Designing a small helical binder against CtsR

A tyrosine sits on a short helix of CtsR, offering a binder both an aromatic ring to lean on and a hydroxyl group to hydrogen bond with. CtsR is a transcriptional regulator from Bacilli, and our starting design against it is a 76-residue minibinder.

The target sequence: MHNMSDIIEQYLKQLLEEAQDDVVVIKRAHIAEKFDCVPSQLNYVIKTRFTNEHGYQIESKRGGGGYIRITKIESNNKAAFIEHLMELTGKQISQQNAERIIEGLHQNELINEREKKIILGTIHRDVLMIDVPYRDYIRANILQNVLNIIHYN

The starting binder: DILALIVILLRAGAMSPPELAAARRIVKAMLEIRDERSDDDDEDMDEEDIFLIQLENELEDALEDAEEEEAARRRR

Predicted complex (target, then binder):
């Protein structure tokens, strides 16, 4: 299934794959015209599909004449990407932020869809039946162990 | 309001392909109006923008699914 957000995401990822230095600069107006979409839809795609947890750095200038610079961070270095995710996870992590880390693992093909679902289930607040702040510590500990397993395999 | 009705009908699977297309056009028009009102967009998106974009995506997915299901029946 392909909605406009998926189509824009695929196009931008293709541009990044073709870029020699893992950097793409796009103009908001050009994308809006190309896909016949509202500018906020492009902003949505950038903010939800091209996050630090997914391995991207975004630099942007607002407005219709503005630009978005997308840099793929360490896309050719599995170890560095996983170390970045470990740093983002830290010693405590909310469920929402852990979900972003796990989605980033899946988007970069480090885990498959079934593995993603299993990990998401194990860190859910309904399974981790303990009060804050200990729930967030346990969640981070689980995710750090998952990242270590992926790192050395 | 009309957005609530669209959500209820979409969740129930109660819209035909023409109705899905019409609902999608309504949601897109709402986004276009909001974009025109925000001539100095100090924020990228607010919660209503996010909701409307997600709803439009869901309507597009549902329309594509309904069209594929119809095509599959014709191959019988």
């Amino acid at each position: 299934m392909h909605n406009m957000s998926d189509i824009i995401e695929q196009y931008l990822k293709q541009l990044l794959e073709e870029a020699q230095d893992d950097v793409v600069v796009i103009k908001r107006a050009h994308i809006a015209e190309k896909f016949d979409c509202v500018p906020s839809q492009l902003n949505y795609v950038i903010k939800t599909r091209f996050t630090n947890e997914h391995g991207y750095q975004i630099e942007s200038k607002r407005g219709g004449g503005g630009y978005i610079r997308i840099t793929k961070i360490e896309s050719n270095n599995k170890a560095a990407f996983i170390e970045h995710l470990m740093e983002l996870t830290g010693k405590q992590i909310s469920q929402q932020n852990a979900e972003r880390i796990i989605e980033g693992l899946h988007q970069n093909e480090l885990i498959n869809e079934r593995e993603k679902k299993i990990i998401l289930g194990t860190i859910h607040r309904d399974v981790l039946m303990i009060d804050v702040p200990y729930r967030d510590y346990i969640r981070a500990n689980i995710l750090q162990n998952v990242l270590n397993i992926i790192h050395y395999n | 309001d009309i957005l609530a009705l669209i959500v209820i009908l979409l969740r129930a699977g109660a819209m035909s392909p023409p109705e899905l297309a019409a609902a999608r056009r309504i949601v897109k028009a709402m986004l276009e109006i909001r974009d025109e009102r925000s001539d100095d967009d100090d924020e990228d998106m607010d919660e209503e923008d996010i909701f409307l974009i997600q709803l439009e995506n869901e309507l597009e997915d549902a329309l594509e699914d309904a069209e594929e299901e119809e095509a599959a029946r014709r191959r019988r």

All structures and binding effects here come from computation, and none should be taken as an experimental finding.

That tyrosine is the target's Y44. At the start, the binder's third helix runs from it to the target's N-terminus, its second helix meets the target loop around V38, and the binder loop between them rests M45 beside Y44. Each round mutates the parent sequence, meaning the best design so far.

Does D61I improve recognition of the target? No, predicted recognition worsens. In the parent, D61 on the third helix touches target M1 and hydrogen bonds to N3, though it lies near the target's similarly charged D6. Isoleucine removes that charge but cannot make the bond, and the variant has no reliable docked position. We keep the starting sequence.

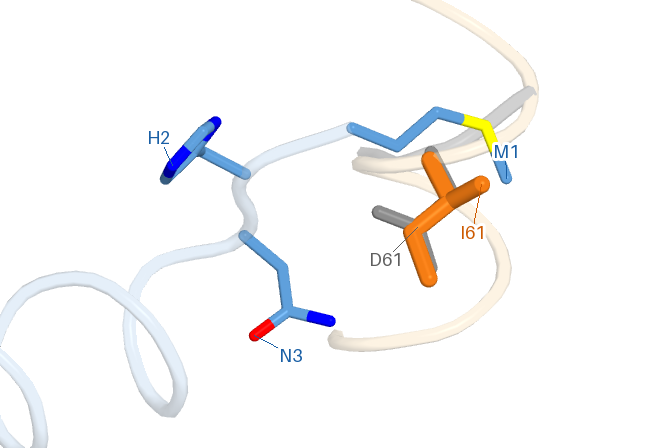
D61I laid onto the parent's pose near target M1, H2 and N3, with the old side chain gray, the new one orange and target residues blue. These views use one predicted model apiece and draw its polar contacts as dashes; the discussion ignores those that don't recur across predictions.

Is binding worse or better with E56K, N57D and E60D, all on the third helix? Much better, the model predicts. Like the asparagine before it, D57 hydrogen bonds to target S5, but it also engages the S5 backbone and Q41. D60 keeps the bond to target M4's backbone, while K56 only grazes the target. Carboxylates suit exposed backbone NH groups, which may explain the gain, though no mutation is tested alone. This becomes the parent sequence.

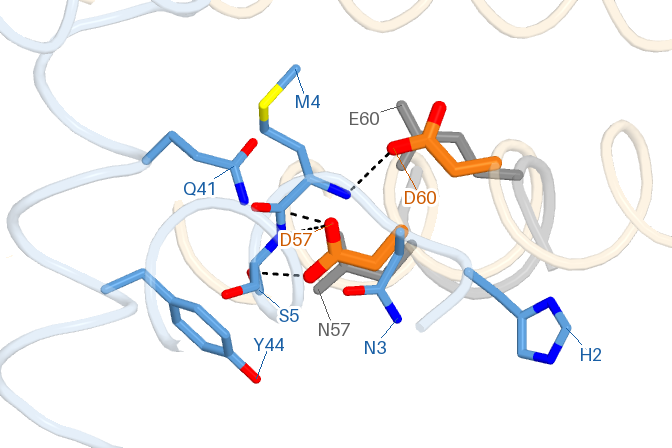
N57D and E60D beside target N3, M4, S5 and Q41.

True or false: E32I, D35L, D42T and D65N together weaken the binder. True, and the predicted loss is large. On the second helix, D35 hydrogen bonds to both the side chain and backbone of target S40, which leucine cannot do. I32 also makes less contact with target V38 than glutamate did. Positions 42 and 65 hardly touch the target either way. We discard the set.

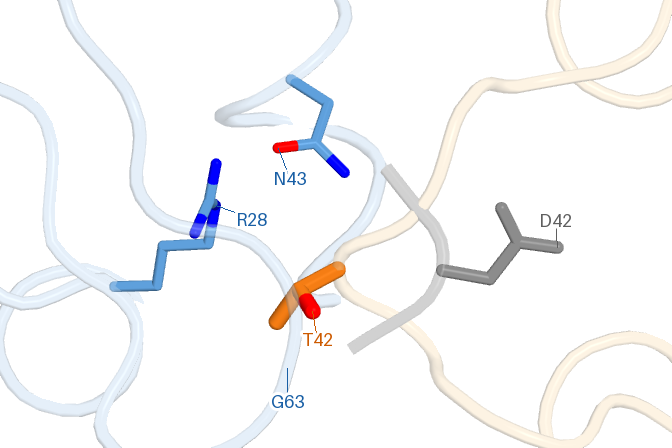
D42T near target R28, N43 and G63, with the old binder laid onto the new pose.

Should we worry that M45L, D61I, E64Q and D65E might wreck binding? No, they should enhance it. L45 keeps methionine's contacts with target N43 and Y44 and adds S40. I61 gives up its hydrogen bonds to lie along target M1, H2 and N3, Q64 bonds to the H2 backbone, and E65 reaches M1. D61I hurt on its own earlier, so its effect probably depends on its neighbors. All four carry forward.

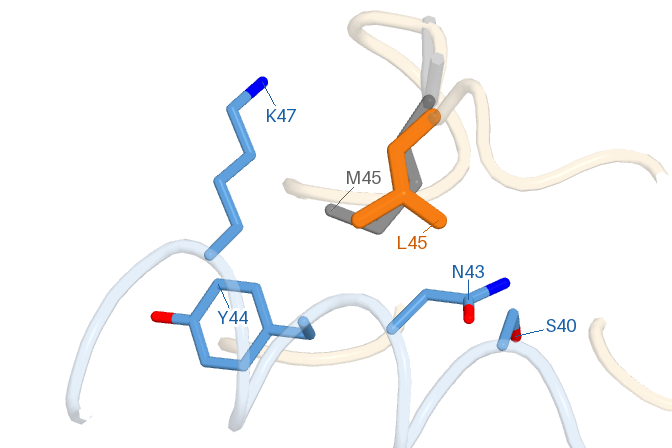
M45L among target S40, N43, Y44 and K47.

Do E32D, I53W, K56R and D60E improve recognition? No, it is predicted to fall sharply. W53 keeps isoleucine's contacts with target S40, Q41 and Y44 and reaches V38, but the binder shifts. Its K28 loses target D36, positions 31 and 32 let go of V38, R56 has no steady partner, and E60 misses the M4 backbone. Tryptophan may be too bulky here, though it is only one suspect. The parent stays.

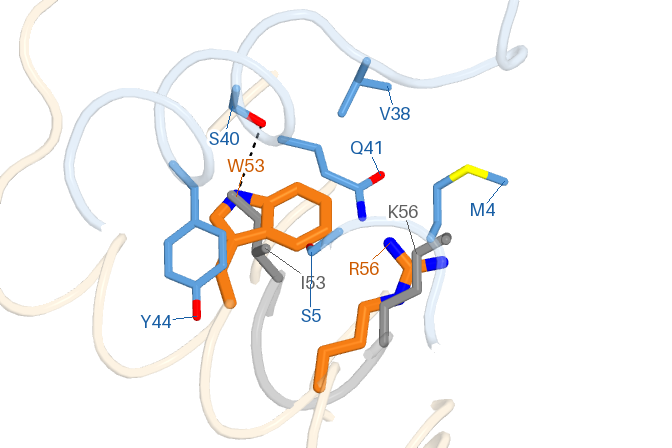
I53W and K56R near target M4, V38, S40, Q41 and Y44.

Is binding worse or better with I2E, K28F and R76Q? Better, by prediction. On the second helix, K28 trades its salt bridge and backbone hydrogen bond with target D36 for a phenyl ring resting on C37 and V38. Covering those nonpolar side chains is a plausible benefit, but the other two mutations, although they make no steady target contact, could contribute. All three enter the parent sequence.

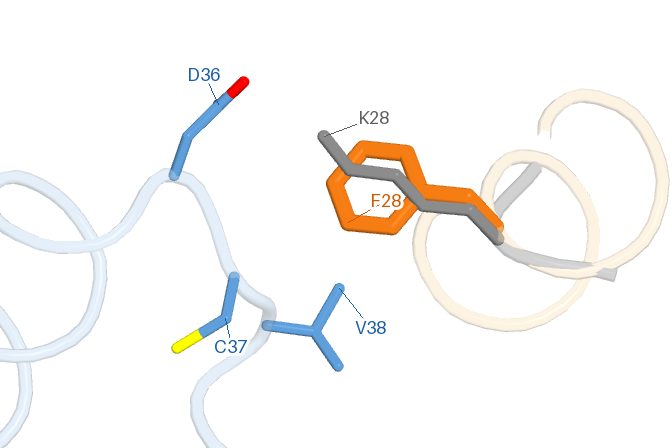
K28F beside target D36, C37 and V38.

True or false: I50R makes the binder weaker. True, predicted binding drops. I50, on the third helix, only brushes target Y44 and K47, whereas arginine settles against Y44. The added contact does not explain the loss, though a positive charge near K47 might. We keep isoleucine.

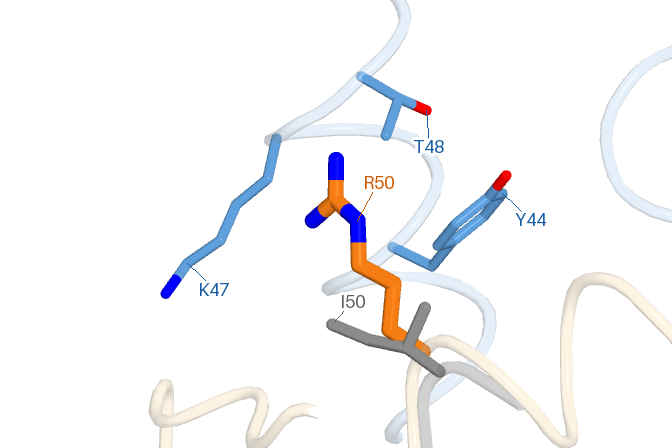
I50R near target Y44, K47 and T48.

Is there reason to fear L31K, D42N and D57S? Yes, binding is predicted to suffer badly, and the model cannot place the binder with confidence. L31K puts a charge where leucine covered target V38. Serine at 57 is probably too short to span target S5 and Q41 as aspartate did. D42 bonded to target N43 through its backbone, which asparagine could in principle preserve. None is kept.

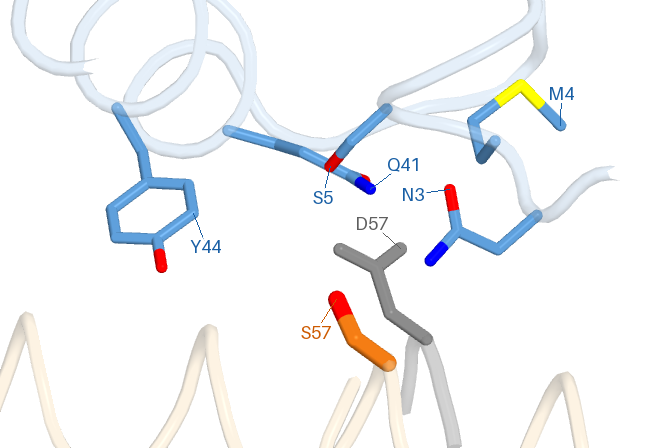
D57S near target N3, M4, S5, Q41 and Y44.

Do F28M, K56E and D57S give improved recognition? No, the prediction is far worse, with no dependable pose. Methionine replaces the ring on target C37 and V38, and E56 reverses a charge at the interface's edge. D57S is shared with the previous round, which casts suspicion on it without isolating it. The parent is unchanged.

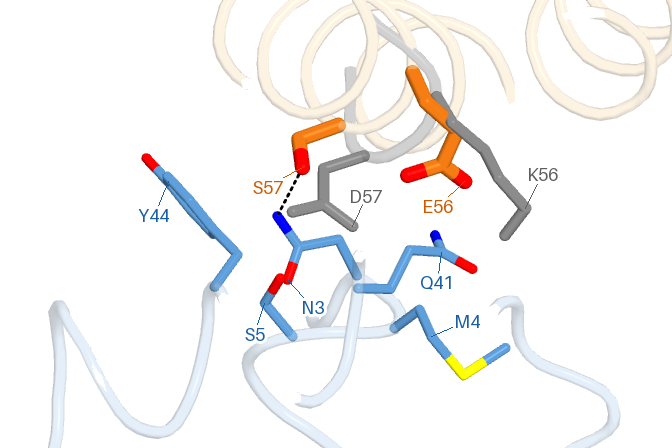
D57S and K56E near target M4, S5 and Q41.

Is binding worse or better with I53L, D57E and I61T? Much worse in the model, which finds no convincing complex. These mutations reshape the third helix's contacts with target Y44, S5 and the N-terminus, respectively. E57 keeps the charge but adds a carbon, so reach may matter as much as charge, although the other two could be responsible. We drop all three.

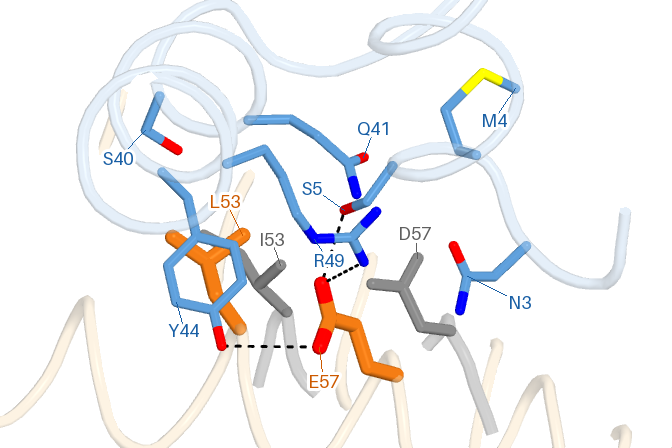
D57E and I53L near target S5, S40, Q41 and Y44.

True or false: S38K makes the binder weaker. False, it is predicted to bind more strongly. Serine at this binder loop position has no steady partner, while the longer lysine hydrogen bonds to target S40. The binder's D35 also fits more closely against S40. Here the credit belongs to a single mutation, and K38 joins the parent sequence.

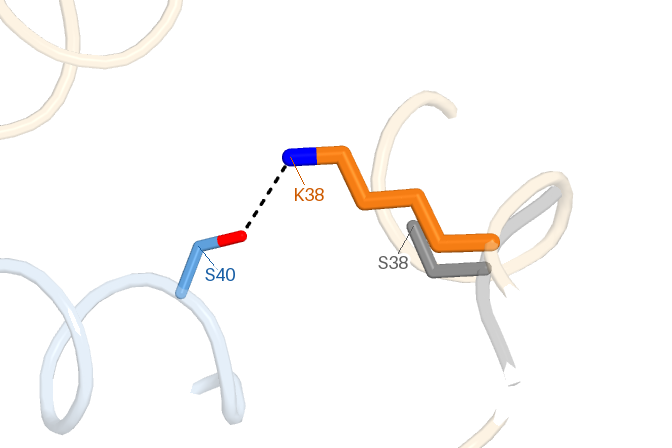
S38K beside target S40.

Should D35Q, E43N, I61V and Q64E worry us? Yes, binding is predicted to worsen. In the binder's loop, E43 forms a salt bridge with target R28 and a hydrogen bond to S60, and neutral N43 keeps neither. V61 loses touch with target H2, and K38's bond to S40 disappears, although Q35 and E64 retain their predecessors' hydrogen bonds. The cost may be shared among these losses. We keep the parent.

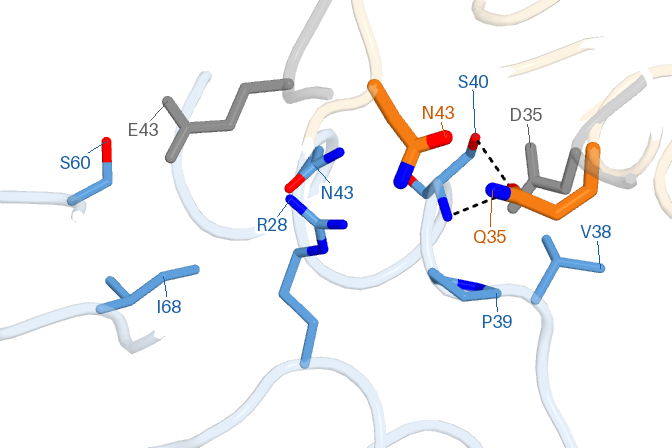
D35Q and E43N near target R28, V38, S40 and S60.

Do F28G, E32K, D57N and D60E improve recognition? No, computed recognition declines. Glycine leaves target D36, C37 and V38 without the ring that covered them. N57 still bonds to target S5 and Q41 but loses the S5 backbone. K32 and E60 preserve the old contacts, so positions 28 and 57 are the likelier causes. Nothing carries forward.

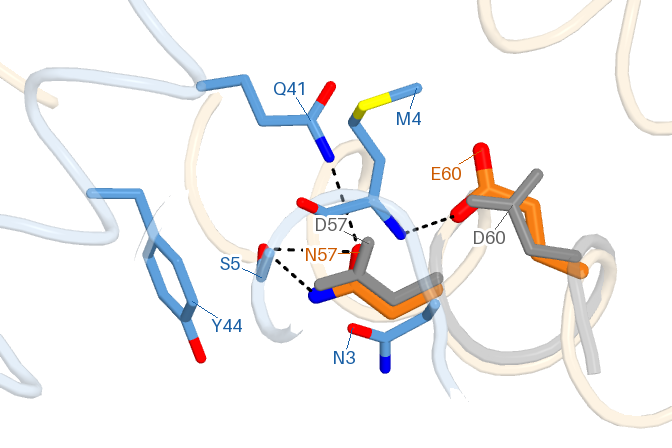
D57N and D60E beside target N3, M4, S5 and Q41.

Is binding worse or better with D41F, I50V and D57I? Far worse, according to the model, and no trustworthy pose emerges. The loop's D41 had touched target R62 and hydrogen bonded to the G63 backbone, while D57 bonded to S5 and Q41. Nonpolar side chains can supply none of those bonds. I50V trims a residue that scarcely meets the target. The parent stands.

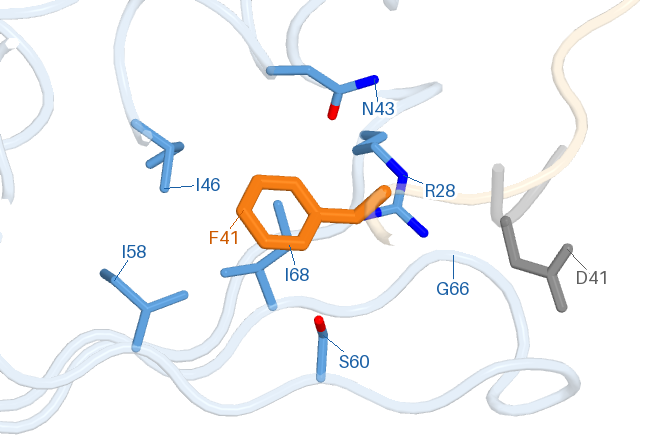
D41F laid onto the parent's pose near target R28, N43, S60 and I68.

True or false: E32Q, D35N and I61D weaken the binder. False; predicted binding barely shifts. N35 keeps both kinds of hydrogen bond to target S40, suggesting that a charge is not required there. D61 regains its bond to target N3, along with its closeness to D6, while the binder's contacts with V38 and M1 thin out and K38 releases S40. These changes may offset one another, and we stay with the parent.

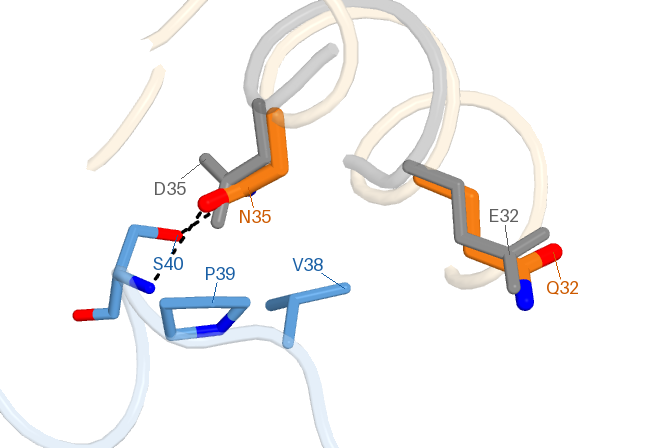
D35N and E32Q beside target V38, P39 and S40.

Might L45S, D60Y and I61T wreck binding? Yes, a steep loss is predicted, and the binder's placement becomes uncertain. Small, polar serine replaces the leucine lying against target S40, N43 and Y44. Tyrosine puts a large ring where a carboxylate met the M4 backbone, and threonine offers less nonpolar surface to M1. Any of these could matter, and none is kept.

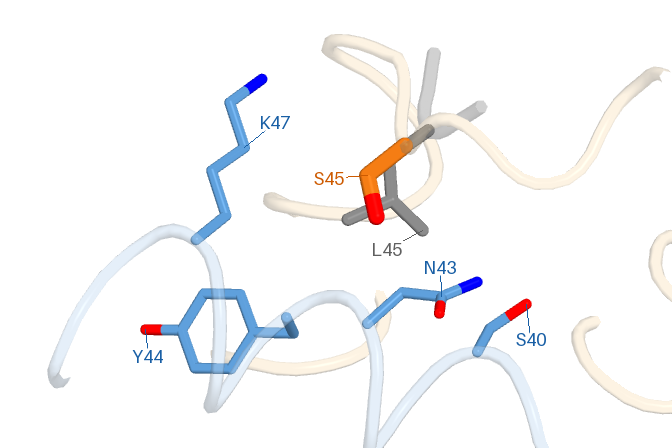
L45S near target S40, N43, Y44 and K47.

Do R24H, D35E, D42S and E68I confer improved recognition? No; predicted recognition is essentially unaffected. E35 reproduces aspartate's contacts around target S40, and S42 keeps the bond to target N43, as expected for one made by the binder's backbone. Position 24 has no steady contact either way, while I68 loosens from target M1 and E32 from V38. The parent remains.

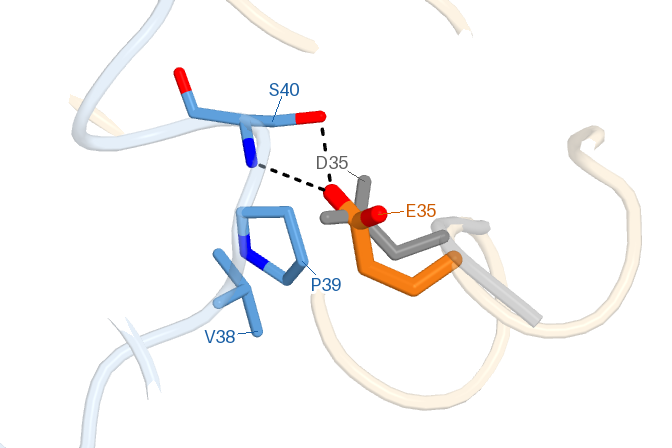
D35E beside target V38, P39 and S40.

Is binding worse or better with Q54R, D60E and E68A? Neither; the prediction is about the same. R54 still leans on target Y44 but lacks glutamine's hydrogen bond, and A68 hardly reaches M1. E60 holds the M4 backbone as aspartate did, and K56 gains a bond to target Q41. Position 60 appears to accept either acid. We retain the parent.

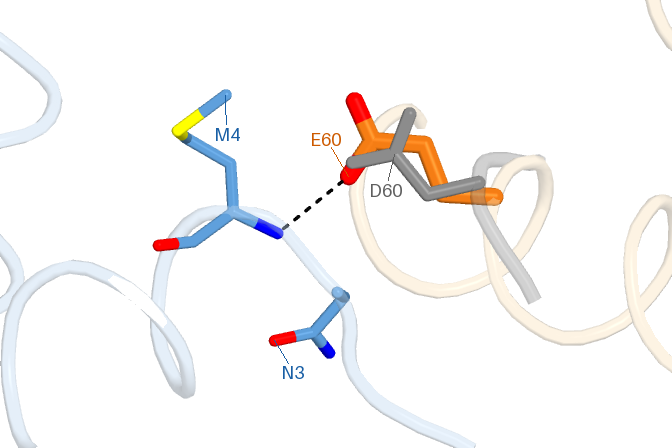
D60E beside target N3 and M4.

True or false: F28S, E43K, I61E and E65R make a weaker binder. True, much weaker by prediction. S28 loses the patch around target V38, and K43 replaces the salt bridge to target R28 with a charge likely to repel it. E61 bonds to target N3 but sits near the negative D6, and both it and R65 lose M1. With several regions disturbed, no single mutation can take the blame. The set is discarded.

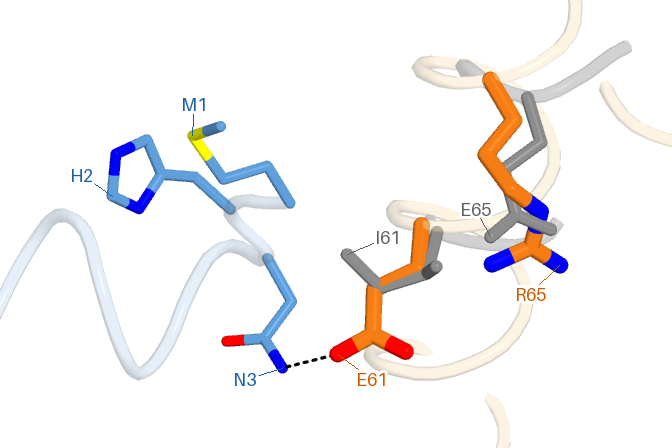
I61E and E65R near target M1, H2 and N3.

The best design overall is therefore the one completed by S38K. It also carries I2E, K28F, M45L, E56K, N57D, E60D, D61I, E64Q, D65E and R76Q. Its modelled interface is confident, and it is predicted to bind far better than the start.

The final binder: DELALIVILLRAGAMSPPELAAARRIVFAMLEIRDERKDDDDEDLDEEDIFLIQLKDELDIALQEAEEEEAARRRQ

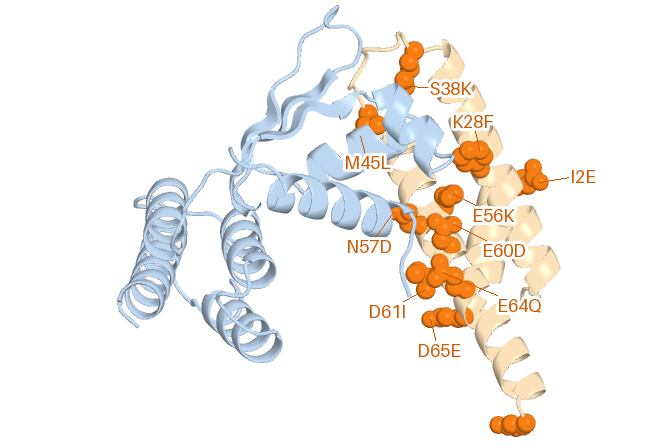
The final complex, with the target pale blue, the binder pale orange and side chains that differ from the start as orange spheres.

So what does CtsR want? At its N-terminus, the predictions favor aspartate at binder position 57, bonding to target S5 and Q41, and an acid at 60 for the M4 backbone. Every set that replaced D57 fared worse, though always alongside other mutations. Position 61 depends on context, with isoleucine in the best design and aspartate tolerated.

The predictions also favor nonpolar cover, with binder F28 and L31 over the target's V38 patch and L45 and I53 beside its Y44. Target S40 suits a hydrogen-bonding side chain at 35, such as aspartate, asparagine or glutamate, helped by lysine at 38. Acids at binder positions 41 and 43 complement the target's R62 and R28.

The predictions argue against arginine at 50 and, less certainly because these came in groups, against small residues at 28 or 45, lysine at 31 or 43, tryptophan at 53, and nonpolar replacements for the hydrogen bonders at 35, 41 and 57.